# Side-chain swaps in a minibinder for DNA-3-methyladenine glycosylase II

The surface covered on the target, bacterial DNA-3-methyladenine glycosylase II, combined helices carrying aromatic and aliphatic side chains with polar loops and several positively charged residues. The binder was a 64-residue protein with two helices joined by a long loop. All structures and binding effects described here were predicted by computation, not measured.

Target sequence: MTHFLRNQADLEAALAELIRHDPRLQPVAEKAGPFDLRQREPGYAGLCAIVCGQQLSTASAAAIRARLLAAFQPFHHDTVRKARTDKLKRLGLSTAKIKAIREIGKAVADGAIDLNAVGEMDADVAHQALVALHGIGPWTADIYLLFCLGHADAFPAGDLAVQEAARIAFDLPKRPDAKALTKLAEAWRPWRGVAAHLLWAYYHVVKRREGISLEPGKAKPRAKSKTKTKTKTKSAPKKPKKPAIAKKAKRKKTNG

Starting binder sequence: QEELSEEEFIQALAKEMAKDLKKEYGVSDDEFNFDTFDFDSDDDSEVARELKSFNFILRPRFLD

Predicted starting complex, target first:
């Protein structure tokens, strides 16, 4: 059964279910504190906004999205896919992004995919259907499912922030790669998307505390942070060599 | 003492992650320098692409 996060109440109920599936997430949720459900527009406009804005600065992504929405009213797969290449280039799109949004628009027009109904599928099936679209990789597919369709079980195992959050939350020696994180996330079915939202919120909170806790006149070694002492003692007989640094499960590009 | 703005905070996270990615991919400081990195460049190296996605998803209004 496919679950959806439509509003804050859905998120809160699904988070309780996730924690019942994996009680190890209870302290993670406590540290994250309450957080708002992030949602974005579904359908062709939503997917194209991700495709066109990904791999750009936040300001440039917002500017391109604004120009696209102003140029196409409504932003519809038929008008956008038929637009002239030079018009799309003047809006700031690369040749690769132009090809992607046209091919997506054609797939929608031909009925090869329904960008709303695809979210009713099992997460793995929906993921595969989206990755089959030209220009859509695994990360983009899962971001669309999570934020535009509210899919509760889509899981972006290749996302660096989710990977690092998992390392911190579970005291792992290294940042897990997509394969390792996919395996870890099996325990969270059918709520893996809820876990991703939680891990992003957790990451933000933990990093903000750690990164800004030092006062200028009271600077303290970061290695002596009370919340990090346990983690570091496991890695630290210390050694120079080691690089202490570790720190970590490094990200690996197996799929993503 | 003042807290970092959200933008400054996310930039600091990206810089920290860039160090980790450079080690992971075996990339030297001469090959990738975060202080001169342009998020809008056509650089599609593994480090650059991953940092761009990292920066994109962490913003509170990433599709706005």

Every swap was made in the binder, on the running best, which at first was the starting design.

## Serine 53 to glutamine and phenylalanine 56 to tyrosine

The binder with these swaps was a stronger predicted hit than the starting design. In the second helix, Gln53 rested on target Trp139 as serine had. The pose shifted, and Tyr56 kept phenylalanine's contacts with target Gly53, Gln54 and Trp139 but not Ile50. These contacts did not explain the gain, and neither swap was tested alone. Both were carried forward.

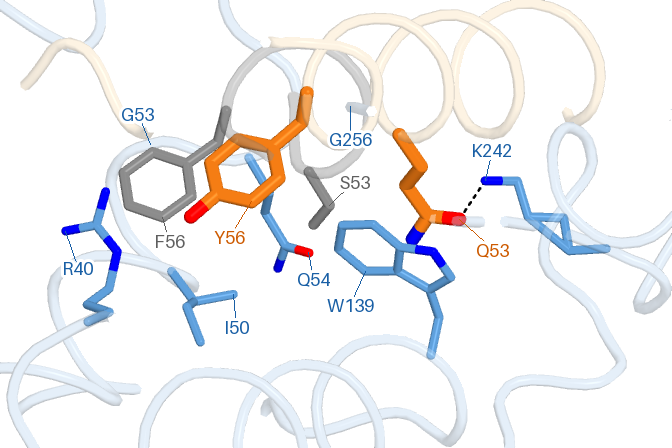
Serine 53 to glutamine and phenylalanine 56 to tyrosine (old side chains gray, new orange), with target Ile50, Gly53, Gln54 and Trp139 in blue. Here and below, any dashes link polar atoms that lie close in one sampled model; a bond that most other predictions lack is treated as absent in the text.

## Isoleucine 57 to arginine and phenylalanine 62 to tyrosine

Modelling suggested that these swaps severely hindered recognition of the target. In the second helix, Ile57 had nestled against target Trp139, Ile143, Phe147 and Trp200, and Phe62 against target Arg40 and Phe147. The mutant could not be placed reliably and was dropped. Added charge and polarity may have suited this largely hydrophobic patch poorly.

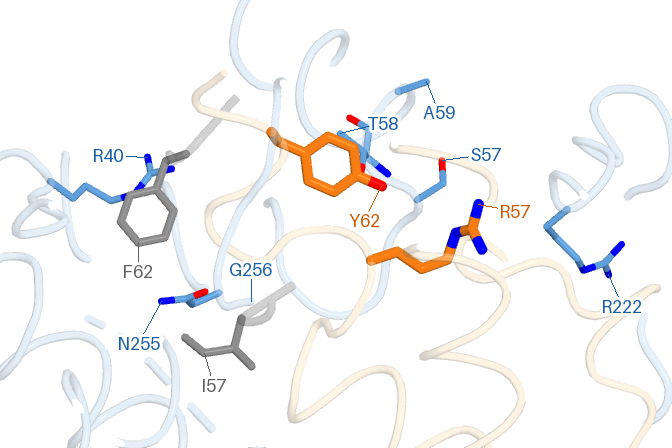
Isoleucine 57 to arginine and phenylalanine 62 to tyrosine, with target Arg40, Ser57 and Thr58.

## Phenylalanine 9 to leucine and phenylalanine 34 to methionine

Against the running best, this mutant likely lost heavily on binding. Phe9, in the first helix, had lain against target His204, Lys207 and Arg208, while Phe34 in the loop had no lasting target contact. No trustworthy pose emerged, so either the lost ring at the interface or a disturbed loop could have been responsible. Neither swap was kept.

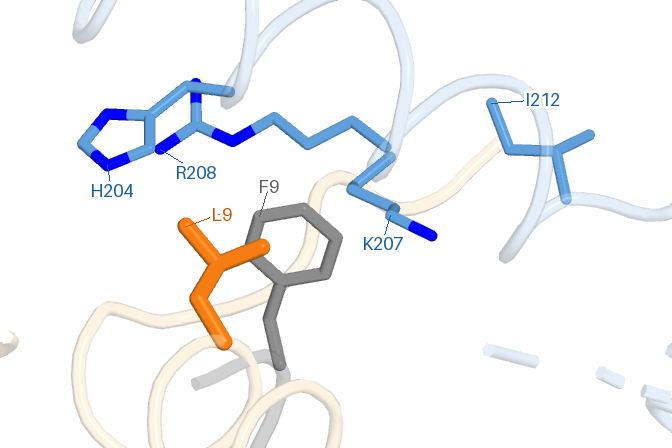
Phenylalanine 9 to leucine, with target His204, Lys207, Arg208 and Ile212.

## Leucine 21 to phenylalanine and aspartate 40 to alanine

With these swaps made, binding was likely to be far poorer. Leu21 in the first helix had touched target Leu160, and Asp40 in the loop had hydrogen-bonded to target Ser57 and Ser60. Alanine's side chain cannot accept such bonds, and phenylalanine may have crowded its site. Without a dependable pose both ideas remained guesses, and the mutant was discarded.

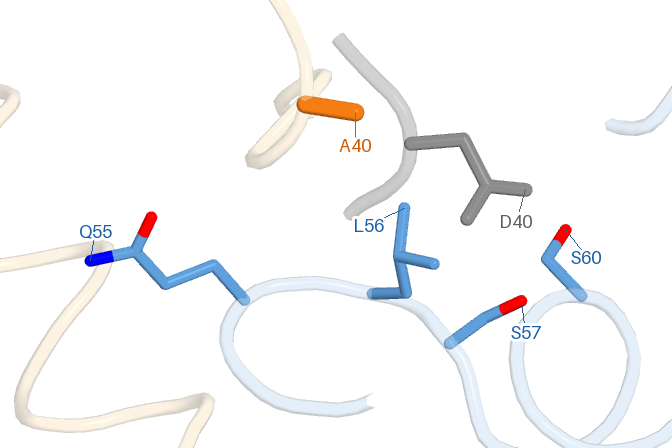
Aspartate 40 to alanine, with target Gln55, Leu56, Ser57 and Ser60.

## Glutamate 6 to asparagine and glutamate 16 to aspartate

These swaps were predicted to leave the binder much less able to bind. In the first helix, Glu6 had formed a hydrogen bond to target His204 and a salt bridge to target Arg208. In the shifted pose, neutral Asn6 only grazed that arginine. Asp16 gained a salt bridge to target Lys207, which Glu16 had only brushed, but this apparently could not compensate. The running best stood.

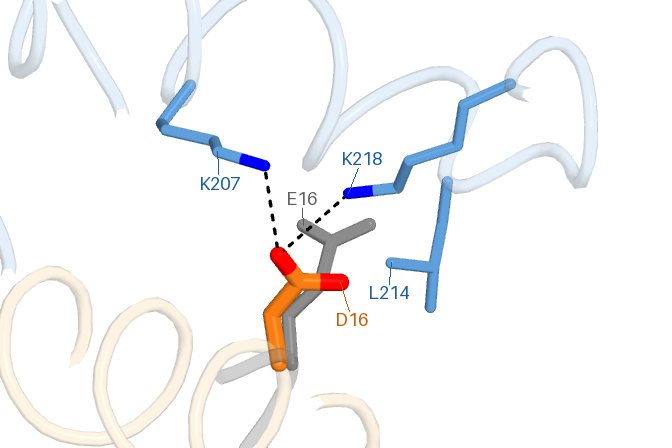
Glutamate 16 to aspartate, with target Lys207, Leu214 and Lys218.

## Aspartate 38 to glutamate and leucine 58 to lysine

The binder with this pair was a far weaker predicted hit than the running best. Asp38 in the loop had made no stable target contact, but Leu58 in the second helix had leaned on target Ala161 and Tyr203. Burying lysine's charge there was plausibly costly, although the mutant's placement was too uncertain to tell. It was set aside.

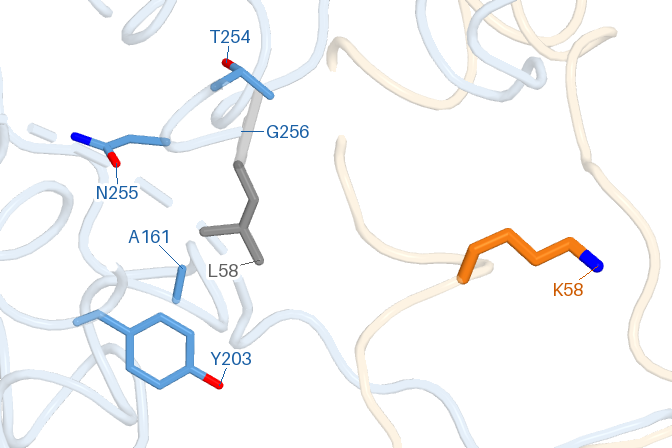
Leucine 58 to lysine, with target Ala161 and Tyr203.

## Tyrosine 25 to isoleucine and serine 45 to glutamine

Modelling suggested that this pair greatly hindered recognition. Neither Tyr25 in the first helix nor Ser45 in the loop had consistently touched the target, so contacts offered no explanation. The mutant had no reliable pose and was dropped; the swaps may have disturbed the binder's own fold.

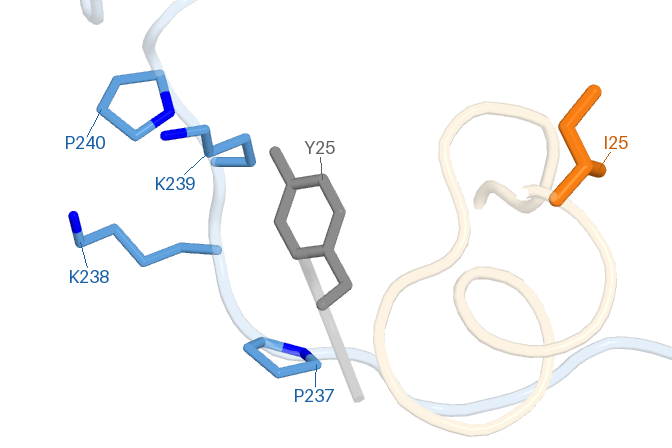
Tyrosine 25 to isoleucine, with target Pro237, Lys238, Lys239 and Pro240.

## Phenylalanine 9 to alanine and serine 41 to glutamate

Against the running best, these swaps likely lost on binding by a wide margin. Alanine removed the ring that had met target His204, Lys207 and Arg208, whereas Ser41 in the loop had no regular target partner. The mutant could not be positioned with confidence and was not kept. Both mutants lacking Phe9 fared badly, suggesting that the ring mattered, though each carried a second swap.

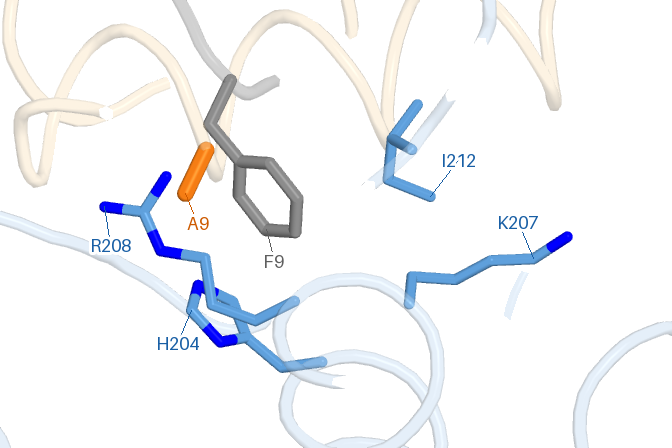
Phenylalanine 9 to alanine, with target His204, Lys207, Arg208 and Ile212.

## Asparagine 55 to leucine

With this swap made, binding was likely to be better. Asn55 had skimmed target Leu56 and Thr58, while Leu55, in a shifted pose, made no persistent target contact. The benefit was therefore probably indirect: leucine favors helices more than asparagine does and may have steadied the second helix. This mutant became the running best.

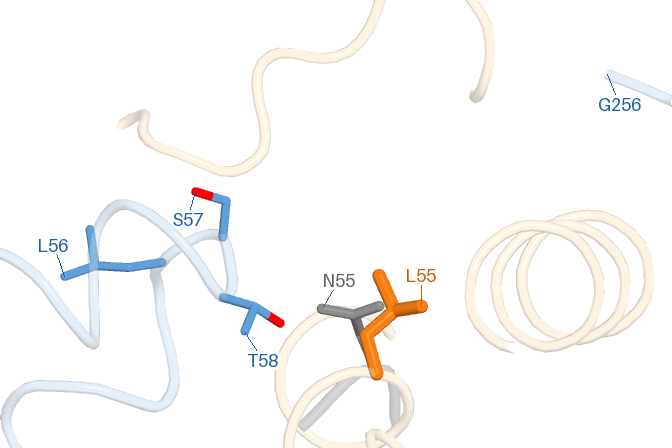
Asparagine 55 to leucine, with target Leu56, Ser57 and Thr58.

## Isoleucine 57 to arginine

Alone, this swap was predicted to leave the binder far less able to bind. The pose shifted, with Arg57 retaining the backbone hydrogen bond to target Arg38 and the contact with target Trp200. It lost target Phe147, met target Trp139 and Ile143, and formed a salt bridge with target Asp159. That bridge presumably did not repay the cost of stripping water from a charge among hydrophobic neighbors. Isoleucine stayed.

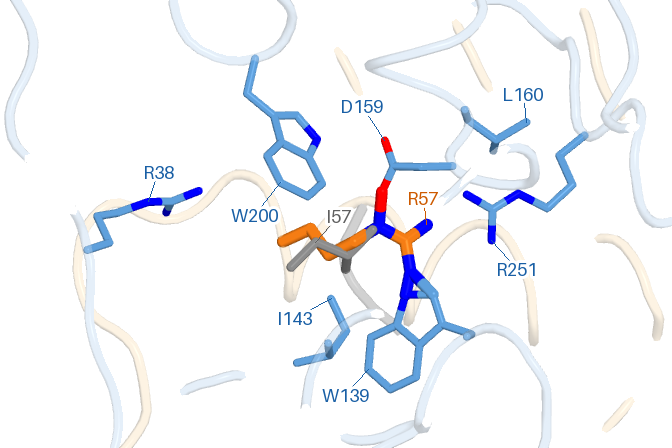
Isoleucine 57 to arginine, with target Arg38, Trp139, Ile143, Asp159 and Trp200.

## Tyrosine 56 to leucine

The binder with this swap was predicted to be a hit comparable to the running best. Leu56 kept target Gly53, Gln54 and Trp139 but lost Ile50, while the pose moved and binder Leu63 picked up target Ala49 and Ile50. An aromatic ring thus seemed dispensable here, but with no gain, tyrosine was retained.

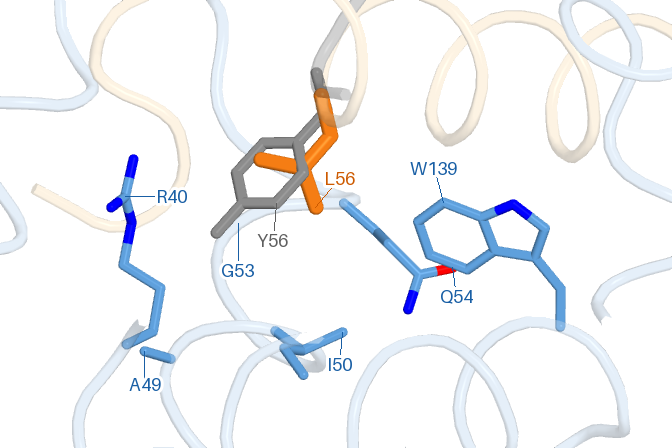
Tyrosine 56 to leucine, with target Ile50, Gly53, Gln54 and Trp139.

## Tyrosine 56 to proline

Modelling suggested that proline sharply hindered recognition. Tyr56 had sat against target Ile50, Gly53, Gln54 and Trp139, whereas the mutant found no convincing pose. Proline lacks the backbone amide hydrogen used in helical bonding, so it probably distorted the second helix. The swap was rejected.

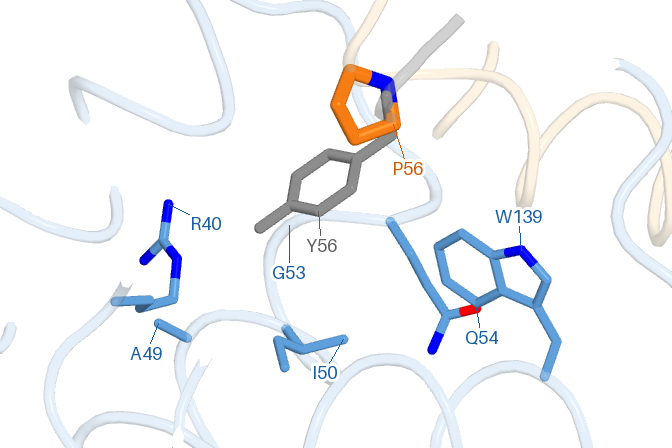
Tyrosine 56 to proline, with target Ile50, Gly53, Gln54 and Trp139.

## Tyrosine 56 to isoleucine and aspartate 64 to tryptophan

Against the running best, this mutant likely lost on binding. Of tyrosine's partners, Ile56 kept only target Gln54. At the binder's end, Trp64 covered target Arg40, Ala49 and Ile50, where aspartate had only grazed the arginine. The pose shifted, separating binder Leu13 from target Tyr203 and binder Arg59 from target Thr58. Isoleucine branches nearer the backbone than leucine and may have fitted less well, but tryptophan could also have contributed. Neither was kept.

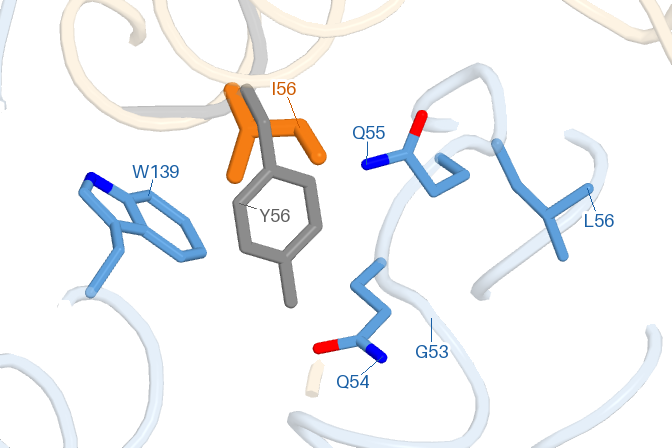
Tyrosine 56 to isoleucine, with target Gly53, Gln54 and Trp139.

## Arginine 59 to histidine and proline 60 to leucine

With these second-helix swaps made, binding was likely to be better. His59 stayed against target Thr58 without arginine's hydrogen bond. Pro60 had lacked a steady partner, but Leu60 reached target Arg40 and Phe147 and made a backbone hydrogen bond to target Arg38, which binder Ile57 gave up.

As the pose shifted, binder Lys52 hydrogen-bonded to the backbone of target Gln55, and binder Tyr56 traded target Gly53 and Gln54 for Ala61 and Ile143. Replacing proline may have freed the backbone while adding hydrophobic contact, though neither swap was isolated. Both were carried forward.

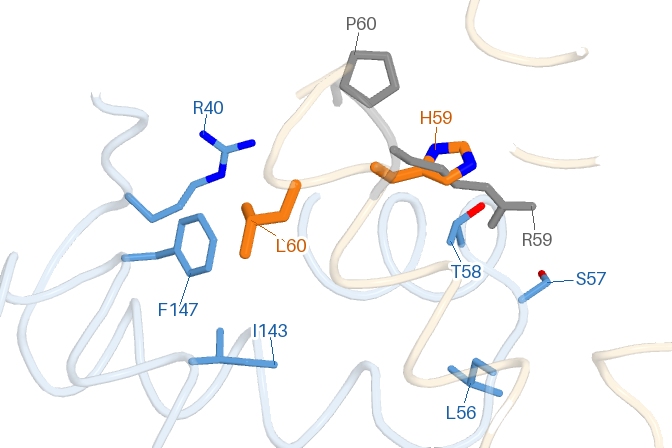
Arginine 59 to histidine and proline 60 to leucine, with target Arg40, Thr58 and Phe147.

## Alanine 12 to leucine and phenylalanine 54 to methionine

These swaps were expected to leave the binder about as able to bind. In the first helix, Leu12 settled on target Ile212, which alanine had scarcely reached. In the second, Met54 kept target Leu160 and Tyr203 but lost Ala161. The shifted pose also brought binder Met17 against target Glu164. Gains and losses may have cancelled, and the running best stood.

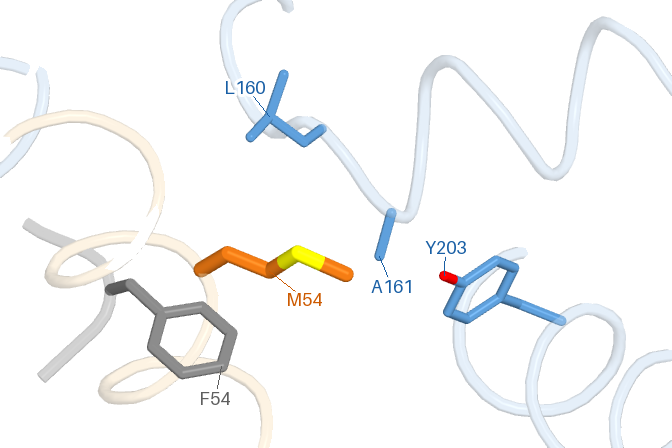
Phenylalanine 54 to methionine, with target Leu160, Ala161 and Tyr203.

## Leucine 60 to isoleucine

The binder with this swap was a comparable predicted hit to the running best. Ile60 reproduced leucine's contacts with target Arg38, Arg40 and Phe147, suggesting that either shape fitted. Binder Ile57 and Arg61 also reached target Phe147 as the pose moved, without evident benefit. Leucine stayed.

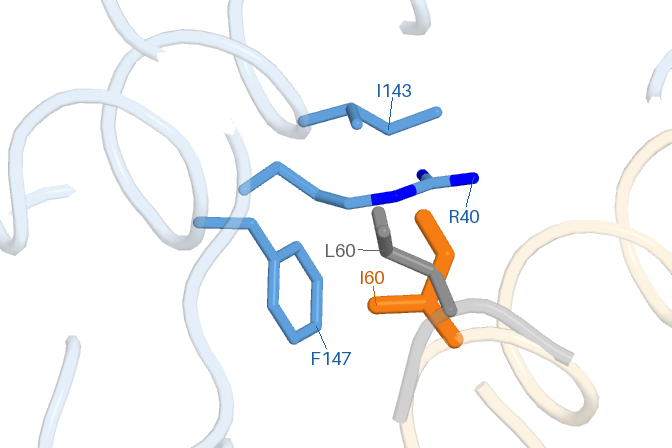
Leucine 60 to isoleucine, with target Arg40, Ile143 and Phe147.

## The resulting design

The overall best combined serine 53 to glutamine, asparagine 55 to leucine, phenylalanine 56 to tyrosine, arginine 59 to histidine and proline 60 to leucine. It was predicted to bind far better than the start, with a confidently modelled interface.

Final binder sequence: QEELSEEEFIQALAKEMAKDLKKEYGVSDDEFNFDTFDFDSDDDSEVARELKQFLYILHLRFLD

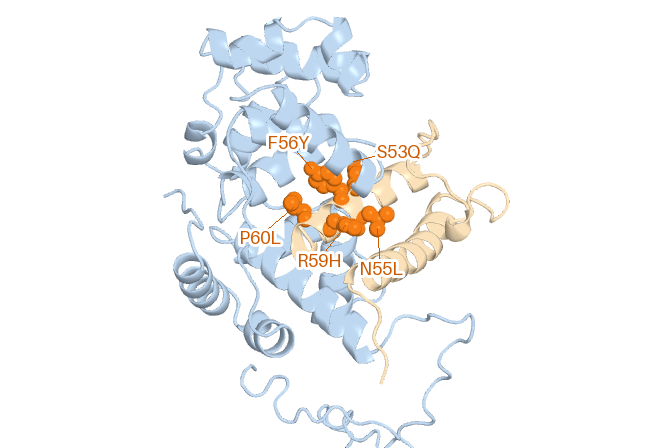
The whole final complex, with the target pale blue, the binder pale orange and side chains that differ from the start as orange spheres.

## What this target wants from a binder

The predictions favored a second helix presenting hydrophobic side chains: isoleucine at 57 and tyrosine or leucine at 56 near target Trp139, leucine or isoleucine at 60 against target Phe147, and phenylalanine or perhaps methionine at 54 against target Leu160 and Tyr203. Leucine was favored at binder position 55 despite lacking steady target contact.

Less certainly, because the evidence came from paired swaps, they favored keeping the binder's aromatic Phe9, aliphatic Leu21 and Leu58, and acidic Glu6 and Asp40, the last two facing target His204 and Arg208, and target Ser57 and Ser60, respectively.

They disfavored arginine at binder position 57, even with a salt bridge, proline at 56 and possibly lysine at 58. They also argued against treating positions without target contacts as free to change.